Shaping a minibinder for an acidic patch on a DUF1642 protein

A tryptophan sits on a beta strand, with a phenylalanine beside it and aspartates and glutamates all around. This is our site, and it belongs to a DUF1642 domain-containing protein from Bacteroidota. Facing it is a helical minibinder of 64 residues. None of the binders here has been made or tested, and every structure and outcome is a computed prediction.

The target sequence is: MIKISDLKQGDVVRVLHDGEERDGIVTDVDREENQAEIDNGIQEFWYNPDQIVPVPMTEDRLINVLGFEKEEIPEGVKFKKGAFRIIVKDPGNYTNIDLWYREDHRHFNHALYLHELQNHHVDMTKVQLERSGAH

The starting binder is: MSRREADRFKRFIQAKGLEENLANPVLRRLYDAAGEEARRLYRSGDYEAVKRLLWEALTRAAAQ

This is the structural model for those sequences.
Amino acid sequence: MIKISDLKQGDVVRVLHDGEERDGIVTDVDREENQAEIDNGIQEFWYNPDQIVPVPMTEDRLINVLGFEKEEIPEGVKFKKGAFRIIVKDPGNYTNIDLWYREDHRHFNHALYLHELQNHHVDMTKVQLERSGAH
Amino acid sequence: MSRREADRFKRFIQAKGLEENLANPVLRRLYDAAGEEARRLYRSGDYEAVKRLLWEALTRAAAQ
Repeated sequence: MIKISDLKQGDVVRVLHDGEERDGIVTDVDREENQAEIDNGIQEFWYNPDQIVPVPMTEDRLINVLGFEKEEIPEGVKFKKGAFRIIVKDPGNYTNIDLWYREDHRHFNHALYLHELQNHHVDMTKVQLERSGAH
Repeated sequence: MSRREADRFKRFIQAKGLEENLANPVLRRLYDAAGEEARRLYRSGDYEAVKRLLWEALTRAAAQ
């Protein structure tokens, strides 16, 4: 279950709205009301935790939602954005990944959701990892 | 306007119809300040667009 305390502006999620899943971007959080304000592609709305769906990492989402470039390497697959790198040793399997930014390194023995990846990115680079291609 | 105040008005917009929104003095002032754009949307019956405009105005008011 997603916690409002784990979300911040810019996080990529999905929402359950009127029985349908929609892509969403967190625009604000309200810890006292335990809600997140999320742009659901049409409008901004307040959502409760049970209406917010965390999004798993996939190759498609890394490339098309977050704007990473894919590179095949002898050790597996590398996803690049600026100086930030994600190394996936077993292609298609995101339960064993490494994050690199210059000399900073984080290893995970479990899959991350996109919003968790975004949190690590801002921790490591001091720059928010945002949805690509939108103006 | 404080962020908490803006969030309360956003919840009011979400919960109520446009007529009730525009009866609220704060939301009425935001509507009036938006000028011709808001009036054109209202006249055309695009009430959801008027609500989105008010929502955006609250975001801006809270950012000051």

The tryptophan is the target's Trp46. The binder's first helix runs past it, presenting Arg3, Arg4, Asp7, Lys10, Arg11 and Gln14, while its fifth helix contributes Arg52 and Trp55. Each candidate makes a substitution in the current lead, the best design so far, and is ranked against it. We begin with the starting binder in that role.

The first candidate changes binder Lys10 to Asn, and it ranks far lower. The lysine forms a salt bridge with target Glu37. Asparagine is shorter and neutral, so it cannot supply that pairing, and the binder no longer has a reliable predicted position on the target. Whenever that happens, we have no new contacts to inspect and can only infer a reason from the old ones.

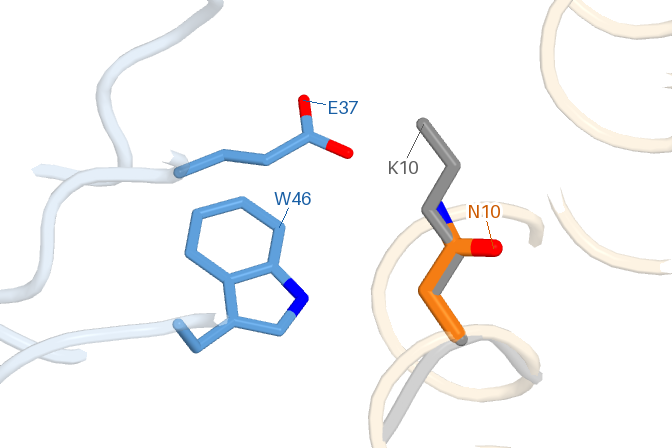
Binder Lys10 to Asn is overlaid on the lead's pose, with the old side chain gray, the new one orange, and target Glu37 and Trp46 blue. Here and below, any dashes link polar atoms that lie close in one sampled model; the discussion ignores those that don't recur across predictions.

Changing binder Gln14 to Lys also ranks far lower. The glutamine rests against target Phe45 and hydrogen-bonds to the backbone of Trp46, whereas the lysine variant cannot be placed with confidence. A positive charge may seem natural for an acidic target, but the partners here are an aromatic ring and a stretch of backbone, which probably suit a neutral amide better.

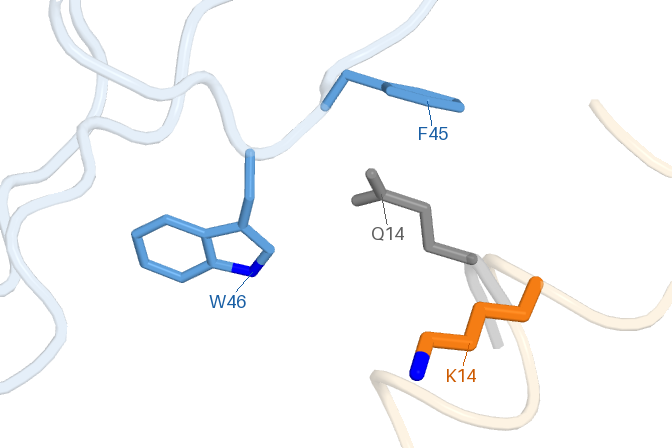
Binder Gln14 to Lys is overlaid on the lead's pose beside target Phe45 and Trp46.

With binder Gln14 to Met, the ranking is again much lower. Methionine could in principle lie against target Phe45, but it has no amide to reproduce the backbone hydrogen bond. The docking becomes uncertain, which suggests that similar size is not enough.

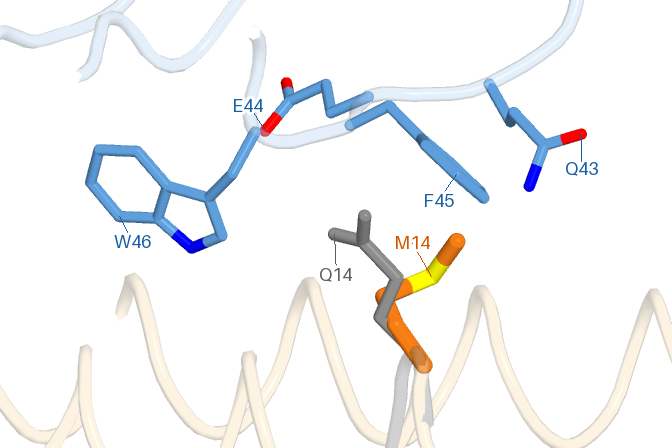
Binder Gln14 to Met is superimposed on the lead, facing target Gln43, Glu44, Phe45 and Trp46.

Near the start of the first helix, binder Arg3 to Leu ranks lower. The arginine pairs with target Asp28, and leucine offers that carboxylate only hydrocarbon. The lost attraction may be why no clear binding arrangement emerges.

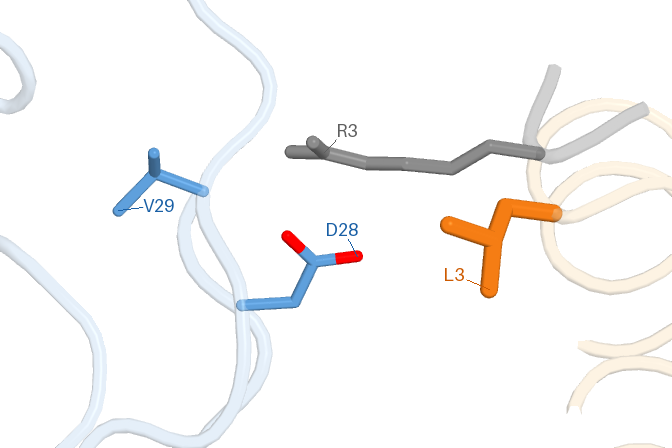
Binder Arg3 to Leu is shown with target Asp28 and Val29.

Next comes binder Gln14 to Asp, which ranks far below the current lead. Its placement is unresolved, but aspartate is probably too short to reach the backbone of target Trp46 as glutamine does, and it brings negative charge toward an already acidic surface.

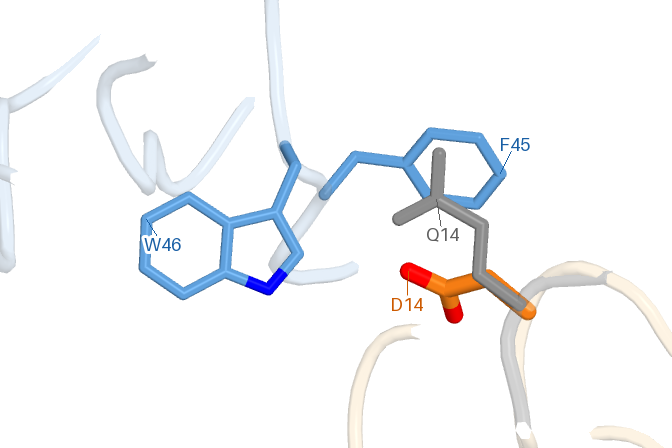
Binder Gln14 to Asp is overlaid on the lead's pose near target Phe45 and Trp46.

The substitution of binder Lys10 to Arg ranks lower. It keeps the positive charge that pairs with target Glu37, yet the modelled complex is unreliable. Charge alone does not explain this, and perhaps arginine's broad, flat tip fits less well than lysine's compact amine.

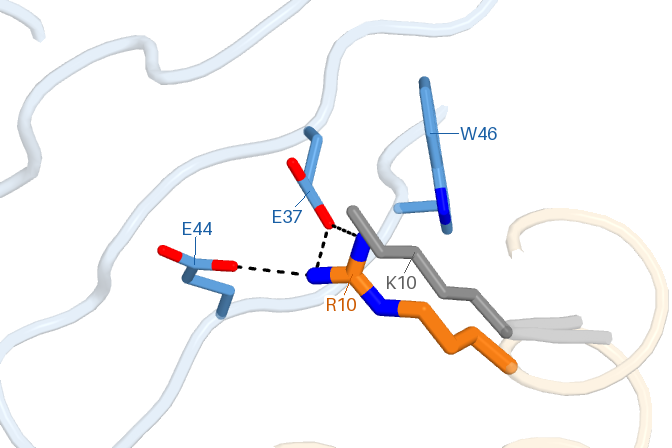
Binder Lys10 to Arg appears with target Glu37, Glu44 and Trp46.

Taking binder Gln14 to Ile gives a candidate that ranks much lower. Isoleucine branches close to the helix backbone, and its side chain cannot hydrogen-bond to target Trp46. The binder finds no convincing position, consistent with a need for glutamine's reach and polar end.

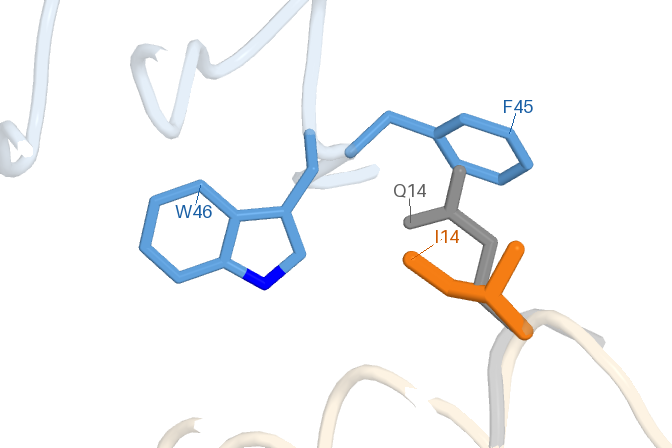
Binder Gln14 to Ile is superimposed on the lead next to target Phe45 and Trp46.

Binder Arg11 to Val ranks far lower. Consider how much this arginine does on the target: it forms a salt bridge with Asp30, hydrogen-bonds to Gln35, and lies against Glu33 and Trp46. A small, nonpolar valine is unlikely to replace those interactions, and the prediction settles on no dependable complex.

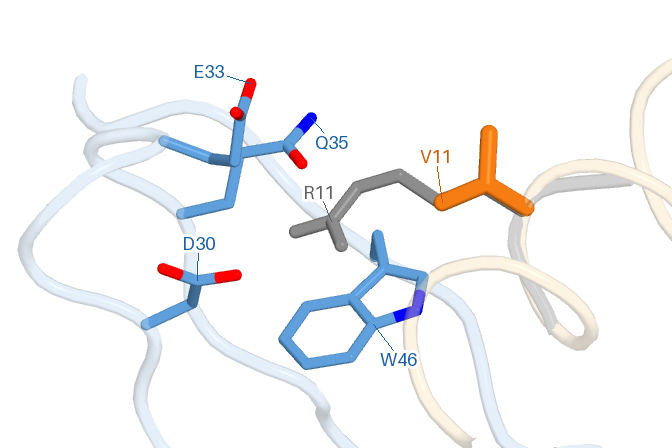
Binder Arg11 to Val is overlaid on the lead's pose among target Asp30, Glu33, Gln35 and Trp46.

Over on the fifth helix, binder Trp55 to Leu ranks lower. The tryptophan spreads across target Glu37, Glu44, Phe45 and Trp46, with hydrogen bonding to the glutamates. Leucine keeps some hydrophobic character but lacks the broad ring and its NH group, which plausibly accounts for the uncertain docking.

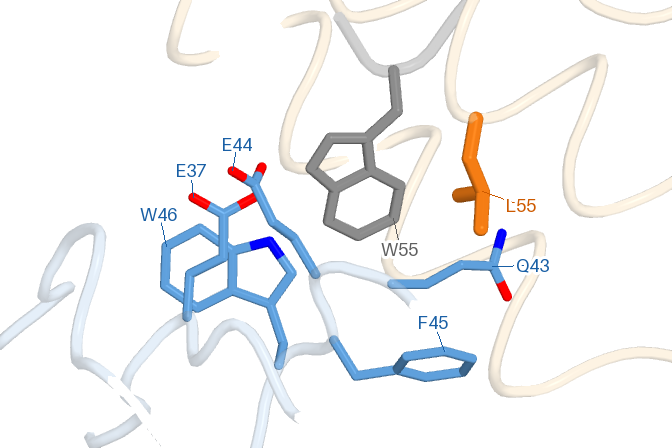
Binder Trp55 to Leu is shown with target Glu37, Gln43, Glu44, Phe45 and Trp46.

A candidate carrying binder Lys10 to His comes out lower in the ranking. Histidine is shorter than lysine and mostly uncharged at neutral pH, so it is probably a poor partner for target Glu37. There is no trustworthy pose in which to check.

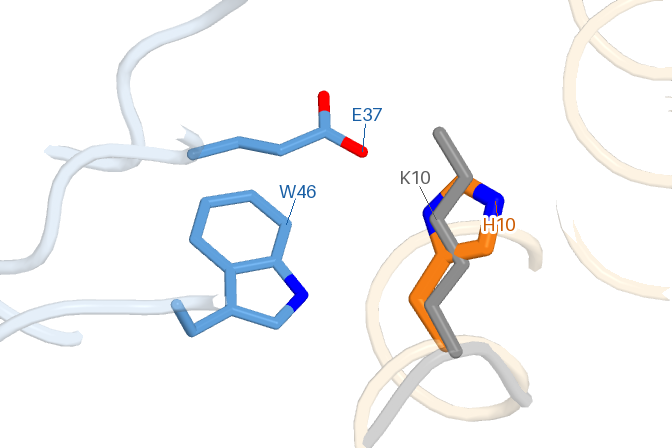
Binder Lys10 to His is superimposed on the lead beside target Glu37 and Trp46.

Changing binder Arg11 to Met ranks lower, though less severely than valine does. A long, flexible methionine might preserve some contact with target Trp46 while giving up the polar links to Asp30 and Gln35. That remains conjecture, since its placement is also in doubt.

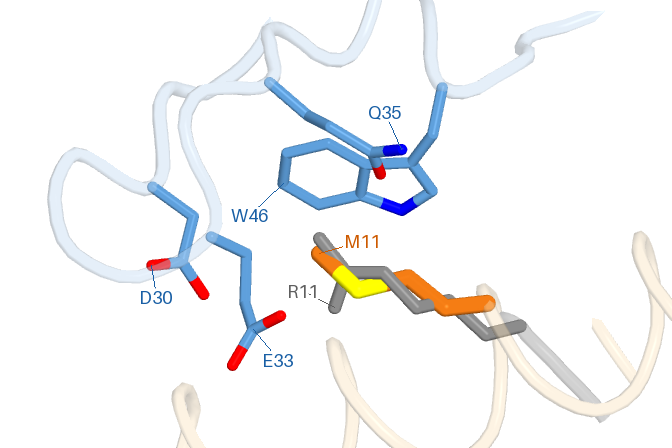
Binder Arg11 to Met appears with target Asp30, Glu33, Gln35 and Trp46.

At the same position, binder Arg11 to Tyr ranks far lower. Tyrosine has bulk and can form hydrogen bonds, but its rigid ring carries no positive charge for target Asp30. No well-defined complex is predicted, so those features do not seem to compensate.

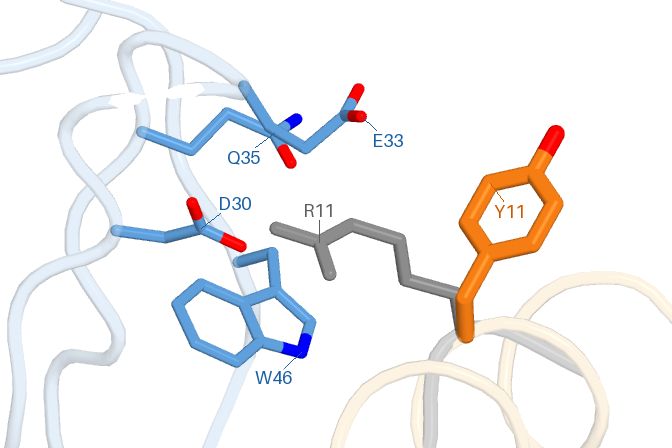
Binder Arg11 to Tyr is overlaid on the lead's pose near target Asp30, Glu33, Gln35 and Trp46.

Binder Glu56 to Arg, on the fifth helix, ranks higher. The glutamate has no lasting contact with the target, while the arginine reaches target Glu44 and forms a salt bridge. Both that pairing and the removal of a negative charge near an acidic surface may contribute. This candidate becomes the current lead.

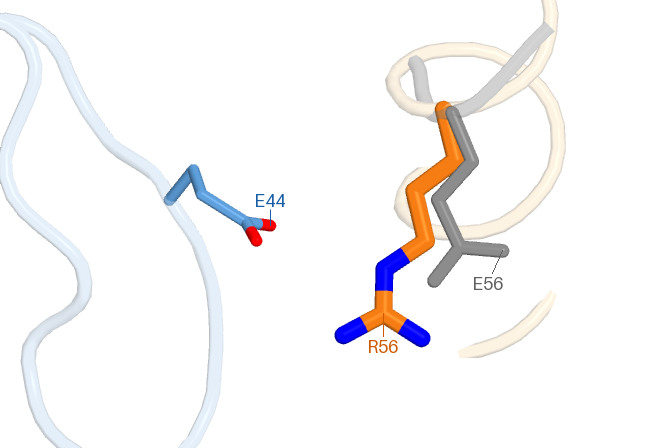
Binder Glu56 to Arg is shown with target Glu44.

On that background, binder Phe9 to Leu ranks higher as well. Neither side chain at this first-helix position touches the target consistently, so the contacts do not explain the gain. Leucine might suit the binder's own fold better. We carry Leu9 forward together with Arg56.

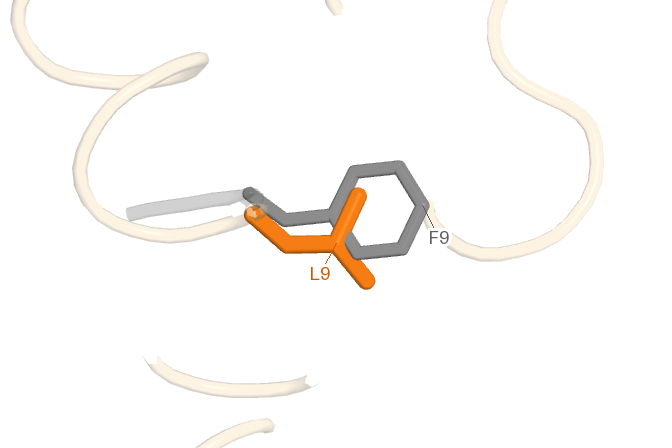
Binder Phe9 to Leu is shown with no target residue near enough to draw.

Now take binder Arg11 to Phe, which ranks far below the current lead. Phenylalanine can make neither the salt bridge to target Asp30 nor the hydrogen bond to Gln35, and the binder's position becomes unclear. As with tyrosine, having target Trp46 nearby does not appear to make this a good place for a ring.

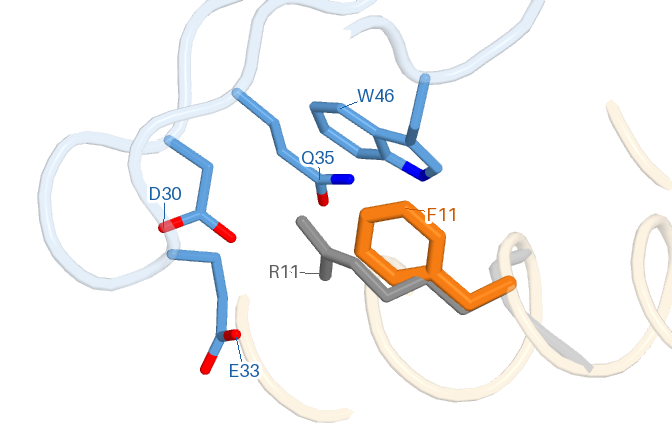
Binder Arg11 to Phe is superimposed on the lead among target Asp30, Glu33, Gln35 and Trp46.

With binder Asp7 to Arg, on the first helix, the candidate ranks far higher. The aspartate touches target Trp46 but holds its negative charge close to Asp28 and Asp30. Arginine keeps the contact with Trp46, forms a salt bridge with Asp28, lies along Asp30 and hydrogen-bonds to the backbone of target Val29. Turning repulsion into attraction is the likely source of the gain. Elsewhere, binder Trp55 regains a hydrogen bond to target Glu44 that has lapsed since the starting design, and binder Arg56 loses its salt bridge to that same glutamate. Arg7 joins Leu9 and Arg56 in the current lead.

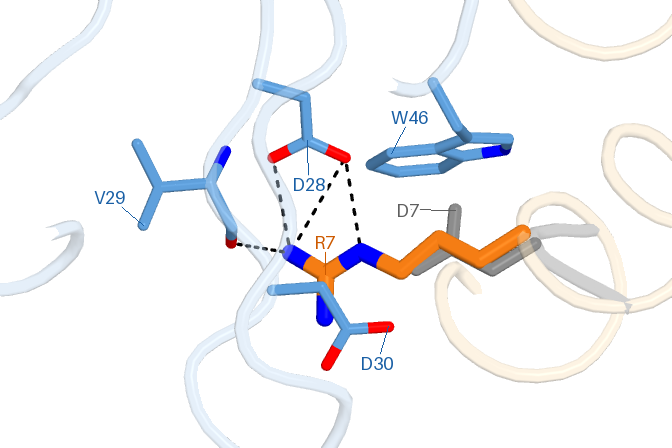
Binder Asp7 to Arg appears with target Asp28, Val29, Asp30 and Trp46.

Binder Lys10 to Ala ranks far lower. In the current lead, the lysine lies against target Glu37 and Trp46 and keeps its salt bridge to the glutamate. Alanine only grazes Trp46. The lysine's length and charge both seem to matter even with binder Arg7 in place, so Lys10 stays.

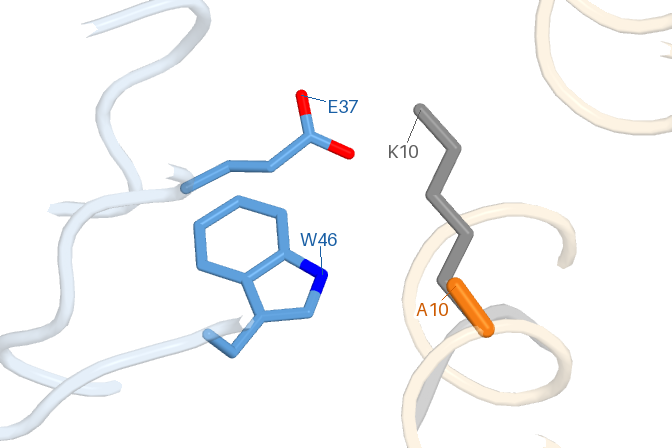
Binder Lys10 to Ala is shown with target Glu37 and Trp46.

The best design overall therefore combines Glu56 to Arg, Phe9 to Leu and Asp7 to Arg. It ranks far higher than the starting binder, and its interface is predicted with confidence.

Its sequence is: MSRREARRLKRFIQAKGLEENLANPVLRRLYDAAGEEARRLYRSGDYEAVKRLLWRALTRAAAQ

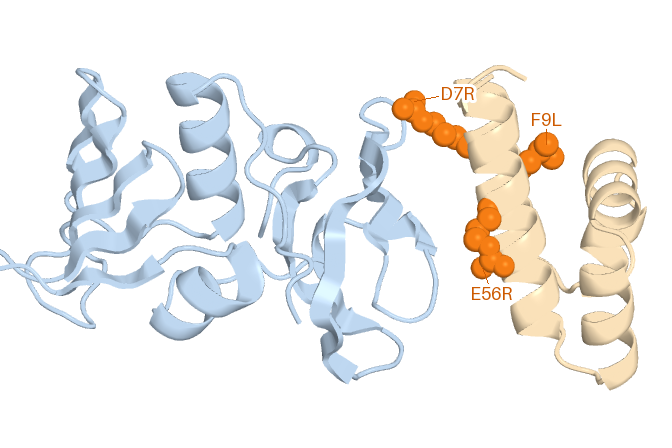
The whole final complex has the target in pale blue and the binder in pale orange, with the substituted binder side chains Arg7, Leu9 and Arg56 as orange spheres.

So what does this target want from a binder? The predictions favor long, positive side chains that lie against target Trp46 while their tips reach the surrounding acids. Binder Arg7 does this with target Asp28, binder Lys10 with target Glu37, and binder Arg11 with target Asp30. They also favor glutamine at binder position 14, to meet the target's aromatic rings and backbone together, and tryptophan at position 55, for a broad surface that can donate a hydrogen bond.

The evidence around that core is thinner. Binder Arg4 pairs with target Glu32 and binder Arg52 leans on target Gln43, but neither is varied here. Binder Arg3, Leu9 and Arg56 each outrank the alternative tried, although none holds a steady target contact in the final model.

As for what to avoid, the predictions disfavor acidic side chains near the target's acids, and short, neutral or aromatic replacements for the binder's salt-bridging residues. They also disfavor lysine at position 14 and arginine at position 10, so positive charge is expected to help binding where the side chain's shape and its local partners suit it.